Researcher: The target is a rhodanese-like domain-containing protein from Rhodocyclales.

Target sequence: MNRSMLAAATAAVLFSSPALAIDNPSSISGATIVSVGEARAMIEAGVPVFDVRSKNEFAEGHVAGAHNVPYKERSPKVADFDGGKDKFDLSKLPADKQSEMIFYCNGIDCWKSYKASVTAVGAGYTGVKWMRDGYPGWKAAGYPVK

Starting minibinder: MTKLEKIAEVAKKDPKDASLALYVLAKTGDVDKAAEHLNQPSEKGPLLSPEETKKVLEKILKEQ

Predicted complex (target, then binder):
């Protein structure tokens, strides 16, 4: 038994820690972060809300009245991400670029709603609201779900 | 006391406590829905513009 086997074991431990959560940004350019209470008031006022989680997550439970427009995340979890390989169907958003709209996913360790919001702003939308606390925050507040 | 009078009373005492209610009232005209949002803080400040707020408050004063 030689010394190289000990080094291999140490390296394997360092590379097998994929469970680290990376918080999404606490700020966003060109969009507004809204609380779950602000989002609820806006939704009751008729502002459309988009759940950018997977179809299966949406089916298991979502904000009452939300529309599912999944964001397929391929890009790294960084604020200045390159969304070029990501998939997000902008044709599902309101045609009027001045429309208000709310994006959410699963809270501060879910990047899909940040990236969807940034992508919509980059496409010329001026009324983008990001409900950063997401579906868990909405549920914790006791607000309506489906 | 009517729900409209309650919204006006809350707005007078602390405008932040009425800001969501005033927003819903301005956007929907629905006093019952608006009243459900009383005493819930708006962490990012008022959702209405100053001009929209003025119009809603003027409408409330006329209805009383």
């Amino acid at each position: 038994m030689n010394r190289s086997m000990l080094a291999a074991a140490t390296a394997a431990v360092l590379f097998s820690s994929p469970a680290l959560a990376i918080d999404n940004p606490s700020s966003i350019s060109g969009a507004t972060i809204v609380s779950v209470g602000e989002a609820r008031a806006m939704i009751e006022a008729g502002v459309p809300v988009f759940d950018v989680r997977s179809k299966n997550e949406f089916a298991e439970g979502h904000v009452a009245g939300a529309h599912n427009v999944p964001y397929k995340e391929r890009s790294p979890k960084v604020a200045d991400f390159d969304g070029g390989k990501d998939k997000f169907d902008l044709s599902k958003l309101p045609a009027d670029k001045q429309s208000e709209m709310i994006f959410y996913c699963n809270g501060i360790d879910c990047w899909k709603s940040y990236k969807a919001s940034v992508t919509a702003v980059g496409a010329g939308y001026t009324g983008v609201k990001w409900m950063r606390d997401g579906y868990p925050g909405w549920k914790a507040a006791g607000y309506p779900v489906k | 006391m009517t729900k409209l009078e309650k919204i006006a009373e809350v707005a007078k005492k602390d405008p932040k406590d009425a800001s969501l209610a005033l927003y819903v009232l301005a956007k929907t005209g629905d006093v019952d829905k608006a009243a459900e949002h009383l005493n819930q803080p708006s962490e990012k400040g008022p959702l209405l513009s100053p001009e929209e707020t003025k119009k809603v408050l003027e409408k409330i004063l006329k209805e009383q």

Modeller: The structures are computed, so every effect on binding is a prediction, not a measurement.

Researcher: H37F with K44N: good idea or bad idea for binding?

Modeller: Good idea; predicted affinity rises. In the binder's third helix, F37 keeps histidine's packing on target R40 and A41 and trades a hydrogen bond to target E44 for packing. In the following loop, N44 keeps the backbone hydrogen bond to target E38 and adds one through its side chain. This round cannot divide the credit, and both edits enter the running best.

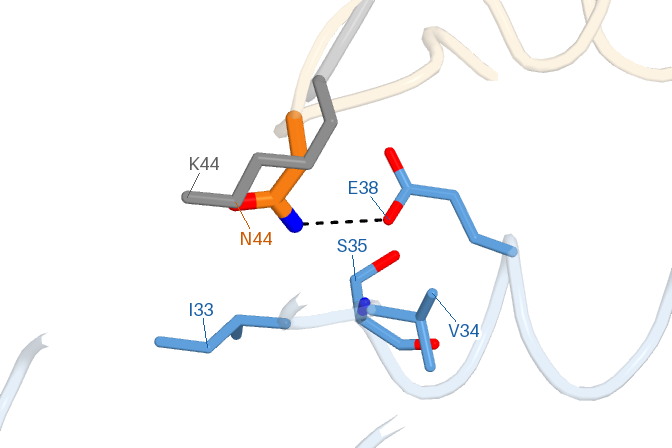
K44N near target I33, V34, S35 and E38, with the old side chain gray, the new one orange and target residues blue. Only one of the repeated predictions is pictured each time, with dashes for its possible hydrogen bonds; the text follows the consensus of the predictions, so the two can differ.

Researcher: Is L20I with K27Q deleterious to binding?

Modeller: Yes, severely, in the prediction. In the binder's second helix, L20 rests on target E38 and A41, and K27 on target A45. The variant has no reliable placement, so neither edit can be singled out.

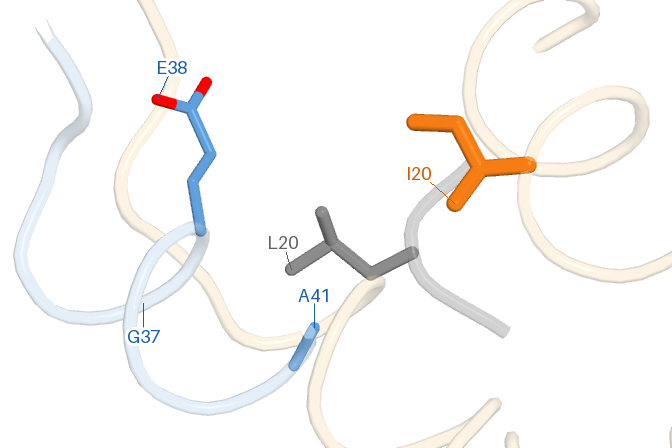
L20I overlaid on the earlier pose, near target G37, E38 and A41.

Researcher: Could you check whether L20W with F37W gives the target a stronger partner than the running best?

Modeller: No, a much weaker predicted partner, with no convincing binding arrangement. Both original side chains lie against target A41, where two bulky tryptophans may not fit.

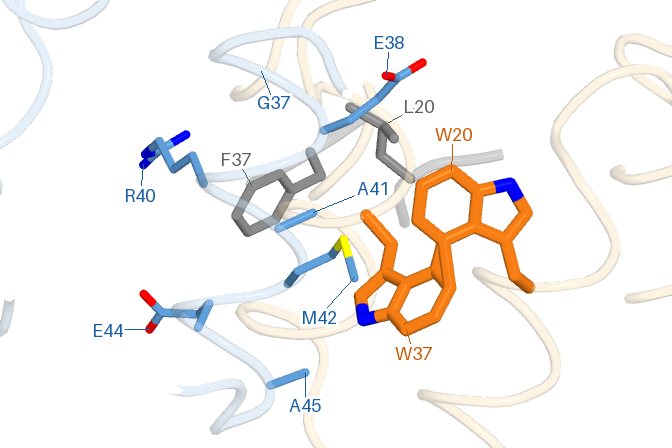
L20W and F37W overlaid on the earlier pose, around target E38, R40, A41 and E44.

Researcher: Would S42A leave the binder binding any differently?

Modeller: Yes, far more weakly in the model, which cannot settle on a complex. Binder S42 hydrogen-bonds to target E38, and alanine lacks the hydroxyl. Whether that bond or the loop's shape matters more is unclear.

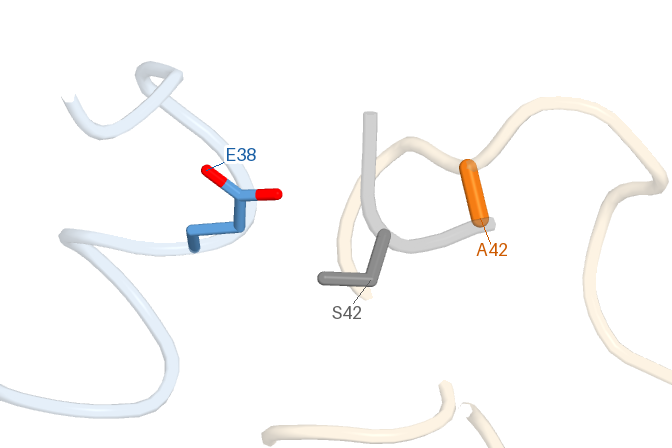
S42A overlaid on the earlier pose, beside target E38.

Researcher: Does the F37R, E43N variant show enhanced affinity?

Modeller: No, predicted affinity is greatly diminished, and the docking is uncertain. Arginine replaces the ring with a positive charge near target R40, while asparagine shortens a loop residue touching target S35. Either could be responsible.

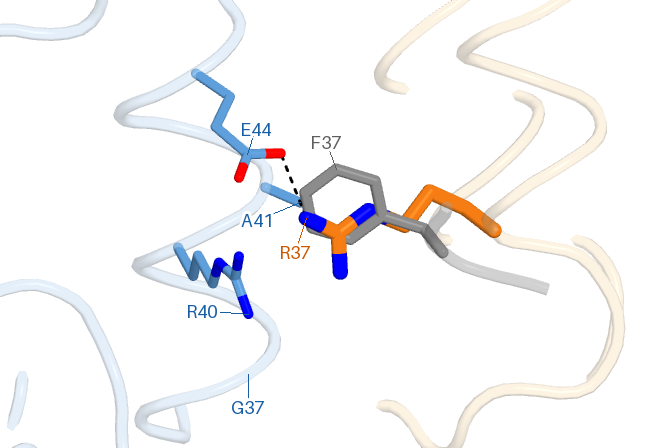
F37R near target G37, R40, A41 and E44.

Researcher: L61K: good idea or bad?

Modeller: Good; modelled affinity rises. Neither residue at this position in the binder's fourth helix touches the target consistently, so contacts don't explain the gain. K61 is carried forward.

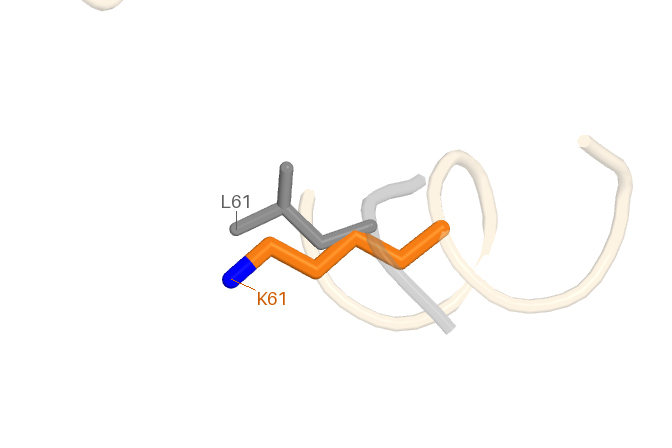
L61K, with no target residue close enough to draw.

Researcher: Is reverting with N44K deleterious?

Modeller: Yes, predicted binding falls sharply. Lysine keeps the backbone bond to target E38 and reaches target T32, but the side-chain hydrogen bond goes. Binder E43 and L47 also lose their packing on target S35 and E38, respectively. A short amide apparently suits this loop better than a long cation, even beside a glutamate.

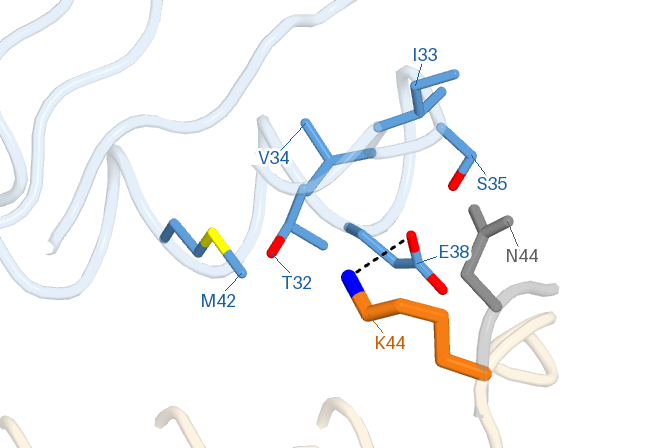
N44K near target T32, S35, E38 and M42.

Researcher: Does Y23M with K33M give the target a stronger partner?

Modeller: No, a far weaker one in the model, without a dependable pose. The pair removes a ring covering target A41, M42 and A45, and a salt bridge from binder K33 to target E44. Flexible, uncharged methionine may be a poor substitute at either site.

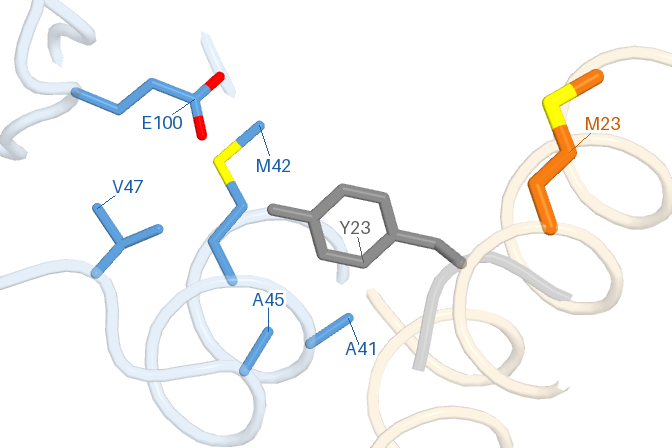
Y23M overlaid on the earlier pose, near target A41, M42 and A45.

Researcher: Would S42Y change how the binder binds?

Modeller: Yes, it is predicted to bind much more weakly. Tyrosine packs against target E38 and M42 but loses serine's hydrogen bond. The added contact doesn't pay, perhaps because a large ring strains the loop.

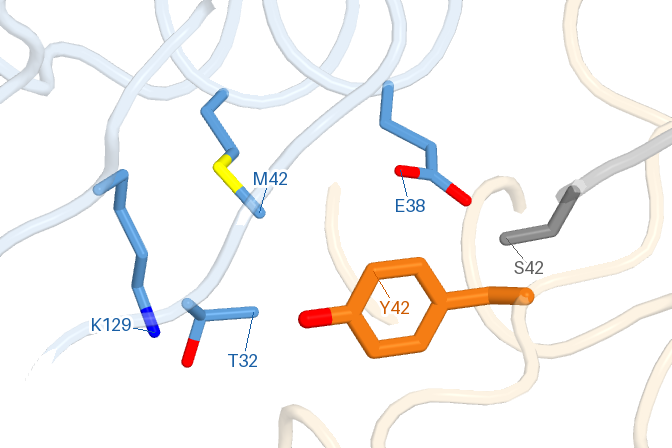
S42Y near target T32, E38, M42 and K129.

Researcher: Does F37P enhance affinity?

Modeller: No, computed affinity drops steeply, and no trustworthy complex emerges. Proline removes the aromatic surface against target R40, A41 and E44. Lacking a backbone NH, it probably also disrupts the binder's helix.

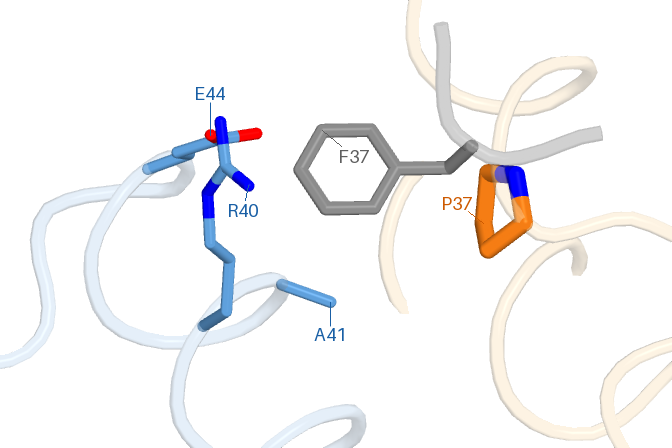
F37P near target R40, A41 and E44.

Researcher: Y23F with V24T: good idea or bad?

Modeller: Bad; predicted binding drops heavily, leaving the binder's placement unresolved. One edit removes the tyrosine hydroxyl, and the other puts a hydroxyl where valine meets target A41. Burying that polar group could be costly, but the edits aren't separated.

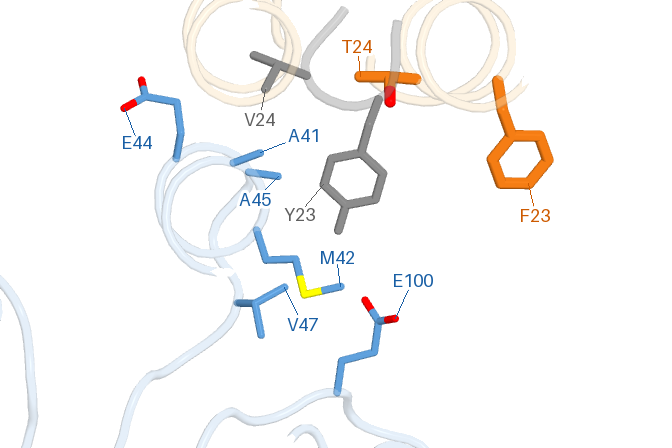
Y23F and V24T overlaid on the earlier pose, near target A41, M42, A45 and E100.

Researcher: Is K33Q with S42E deleterious?

Modeller: Yes, strongly so in the prediction, with no clear docking. Glutamine cannot keep the salt bridge to target E44, and glutamate brings a negative charge toward target E38. Both are plausible causes.

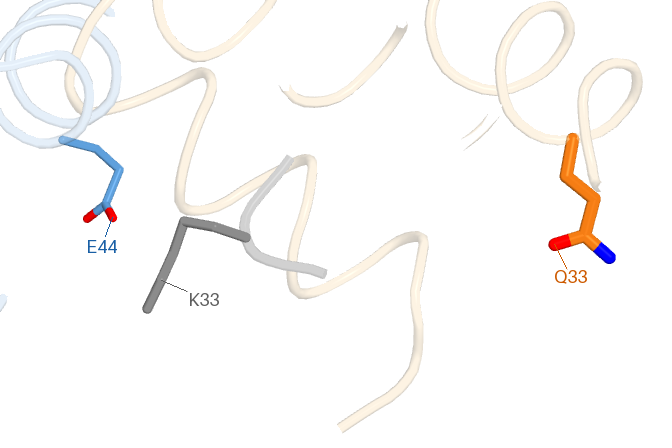
K33Q overlaid on the earlier pose, beside target E44.

Researcher: Could you check whether E43L makes a stronger partner?

Modeller: Yes, a stronger predicted partner. Leucine keeps the backbone bond to target E38 and shifts its packing from target S35 to I33 and V34, which likely welcome a nonpolar neighbour. Binder E36 gains a salt bridge to target R40, while binder L47 leaves target E38. L43 joins the running best.

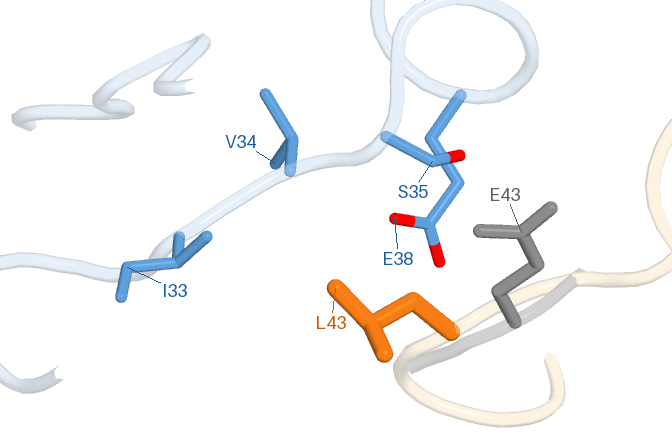
E43L near target I33, V34, S35 and E38.

Researcher: Would K33E with L47Y bind any differently?

Modeller: Yes, far more weakly by prediction, and its position is in doubt. Reversing binder K33's charge might suit nearby target R40 but repel target E44. Tyrosine may also crowd target M42, where binder L47 packs.

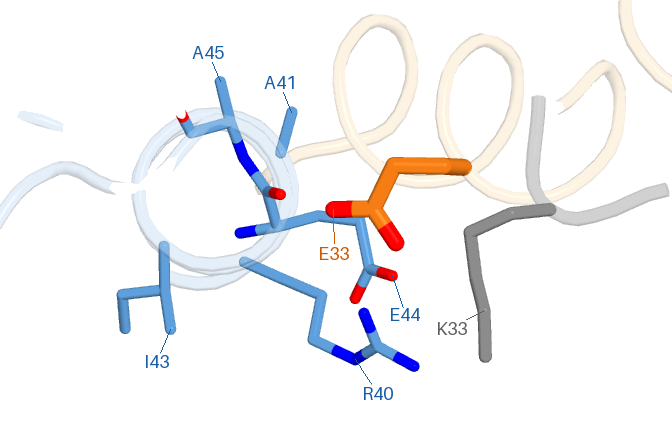
K33E overlaid on the earlier pose, near target R40, A41 and E44.

Researcher: Does N44R show enhanced affinity?

Modeller: No, modelled affinity is much diminished. Arginine retains the bond to target I33's backbone and its own backbone bond to target E38. It adds packing on target T32 but, like lysine, loses the side-chain bond to E38. Binder L43 also slips from target I33 and V34 to S35, suggesting that a long residue unsettles the loop.

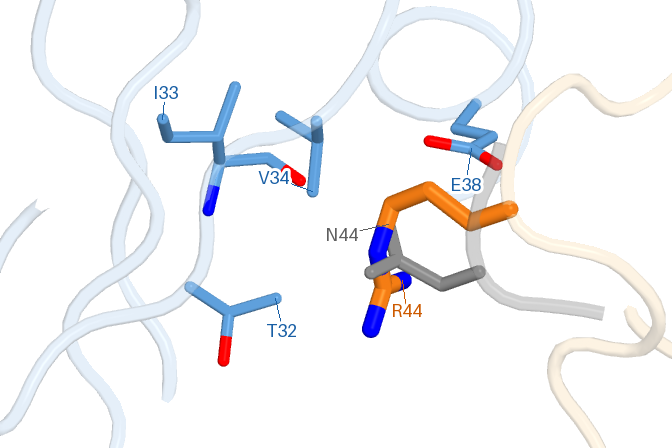
N44R near target T32, I33, V34 and E38.

Researcher: T28H: good idea or bad?

Modeller: Bad; predicted binding plunges, and no credible pose remains. Binder T28, in the second helix, only grazes target E44 and A45. Histidine may be too large, though such faint contacts explain little.

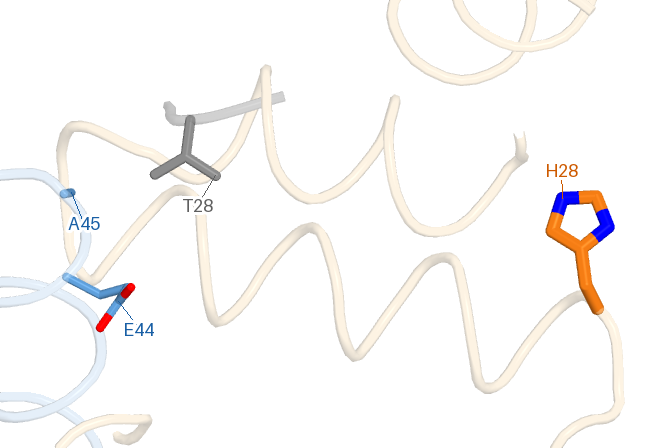
T28H overlaid on the earlier pose, beside target E44 and A45.

Researcher: Is Q40I with S42P deleterious?

Modeller: No, it is predicted to be advantageous, and both edits stay. Binder I40 gives up glutamine's hydrogen bond to target Y143 and just brushes it and target G37. Binder P42 packs on target E38 without serine's hydrogen bond, so that bond is dispensable here. Binder L43 and N44 also lose packing on target V34 and E38, respectively. The contacts don't explain the gain; proline may stiffen the loop favorably, but neither edit is tested alone.

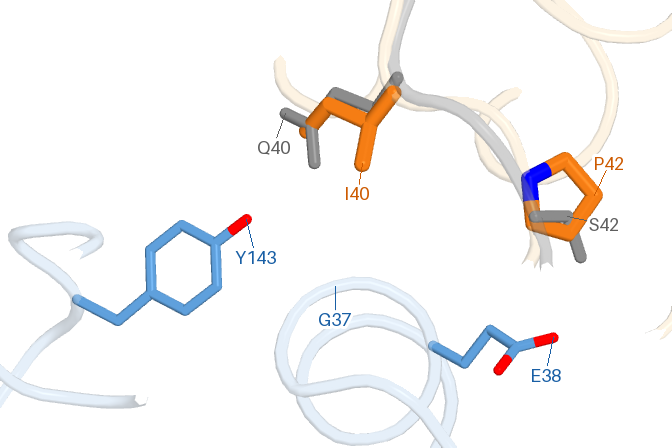
Q40I and S42P near target G37, E38 and Y143.

Researcher: Which design is best overall?

Modeller: This one, carrying H37F, Q40I, S42P, E43L, K44N and L61K. It has a confidently modelled interface and is predicted to bind far better than the start.

Final sequence: MTKLEKIAEVAKKDPKDASLALYVLAKTGDVDKAAEFLNIPPLNGPLLSPEETKKVLEKIKKEQ

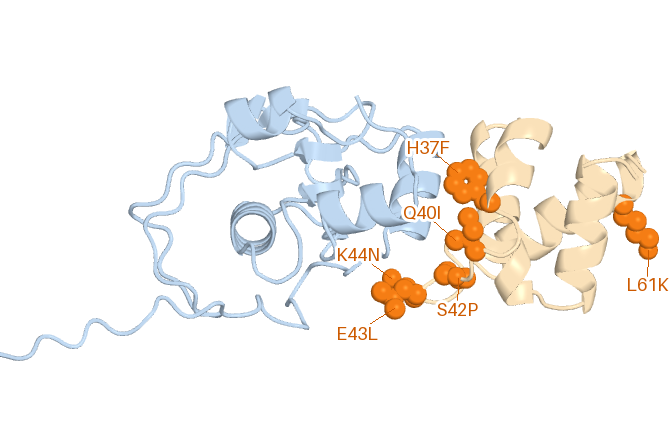
The final complex, with the target pale blue, the binder pale orange and side chains changed from the start as orange spheres.

Researcher: What does this target want from a binder?

Modeller: The predictions favor close, largely nonpolar packing on the target helix from G37 to A45. Binder L20, Y23, V24 and F37 surround target A41, while binder K27 covers A45 and binder L47 meets M42. At the edge, binder K33 lies against target E44, and binder E36 pairs with target R40.

In the binder's loop, they favor nonpolar leucine at 43 against target I33 and a short amide at 44, with both backbones bonding to target E38. Position 42 takes serine or, alongside I40, proline.

They disfavor lysine or arginine at binder position 44, alanine or tyrosine at 42, proline at 37 and histidine at 28. Added bulk or polarity around target A41 also looks risky, though that evidence comes only from paired edits.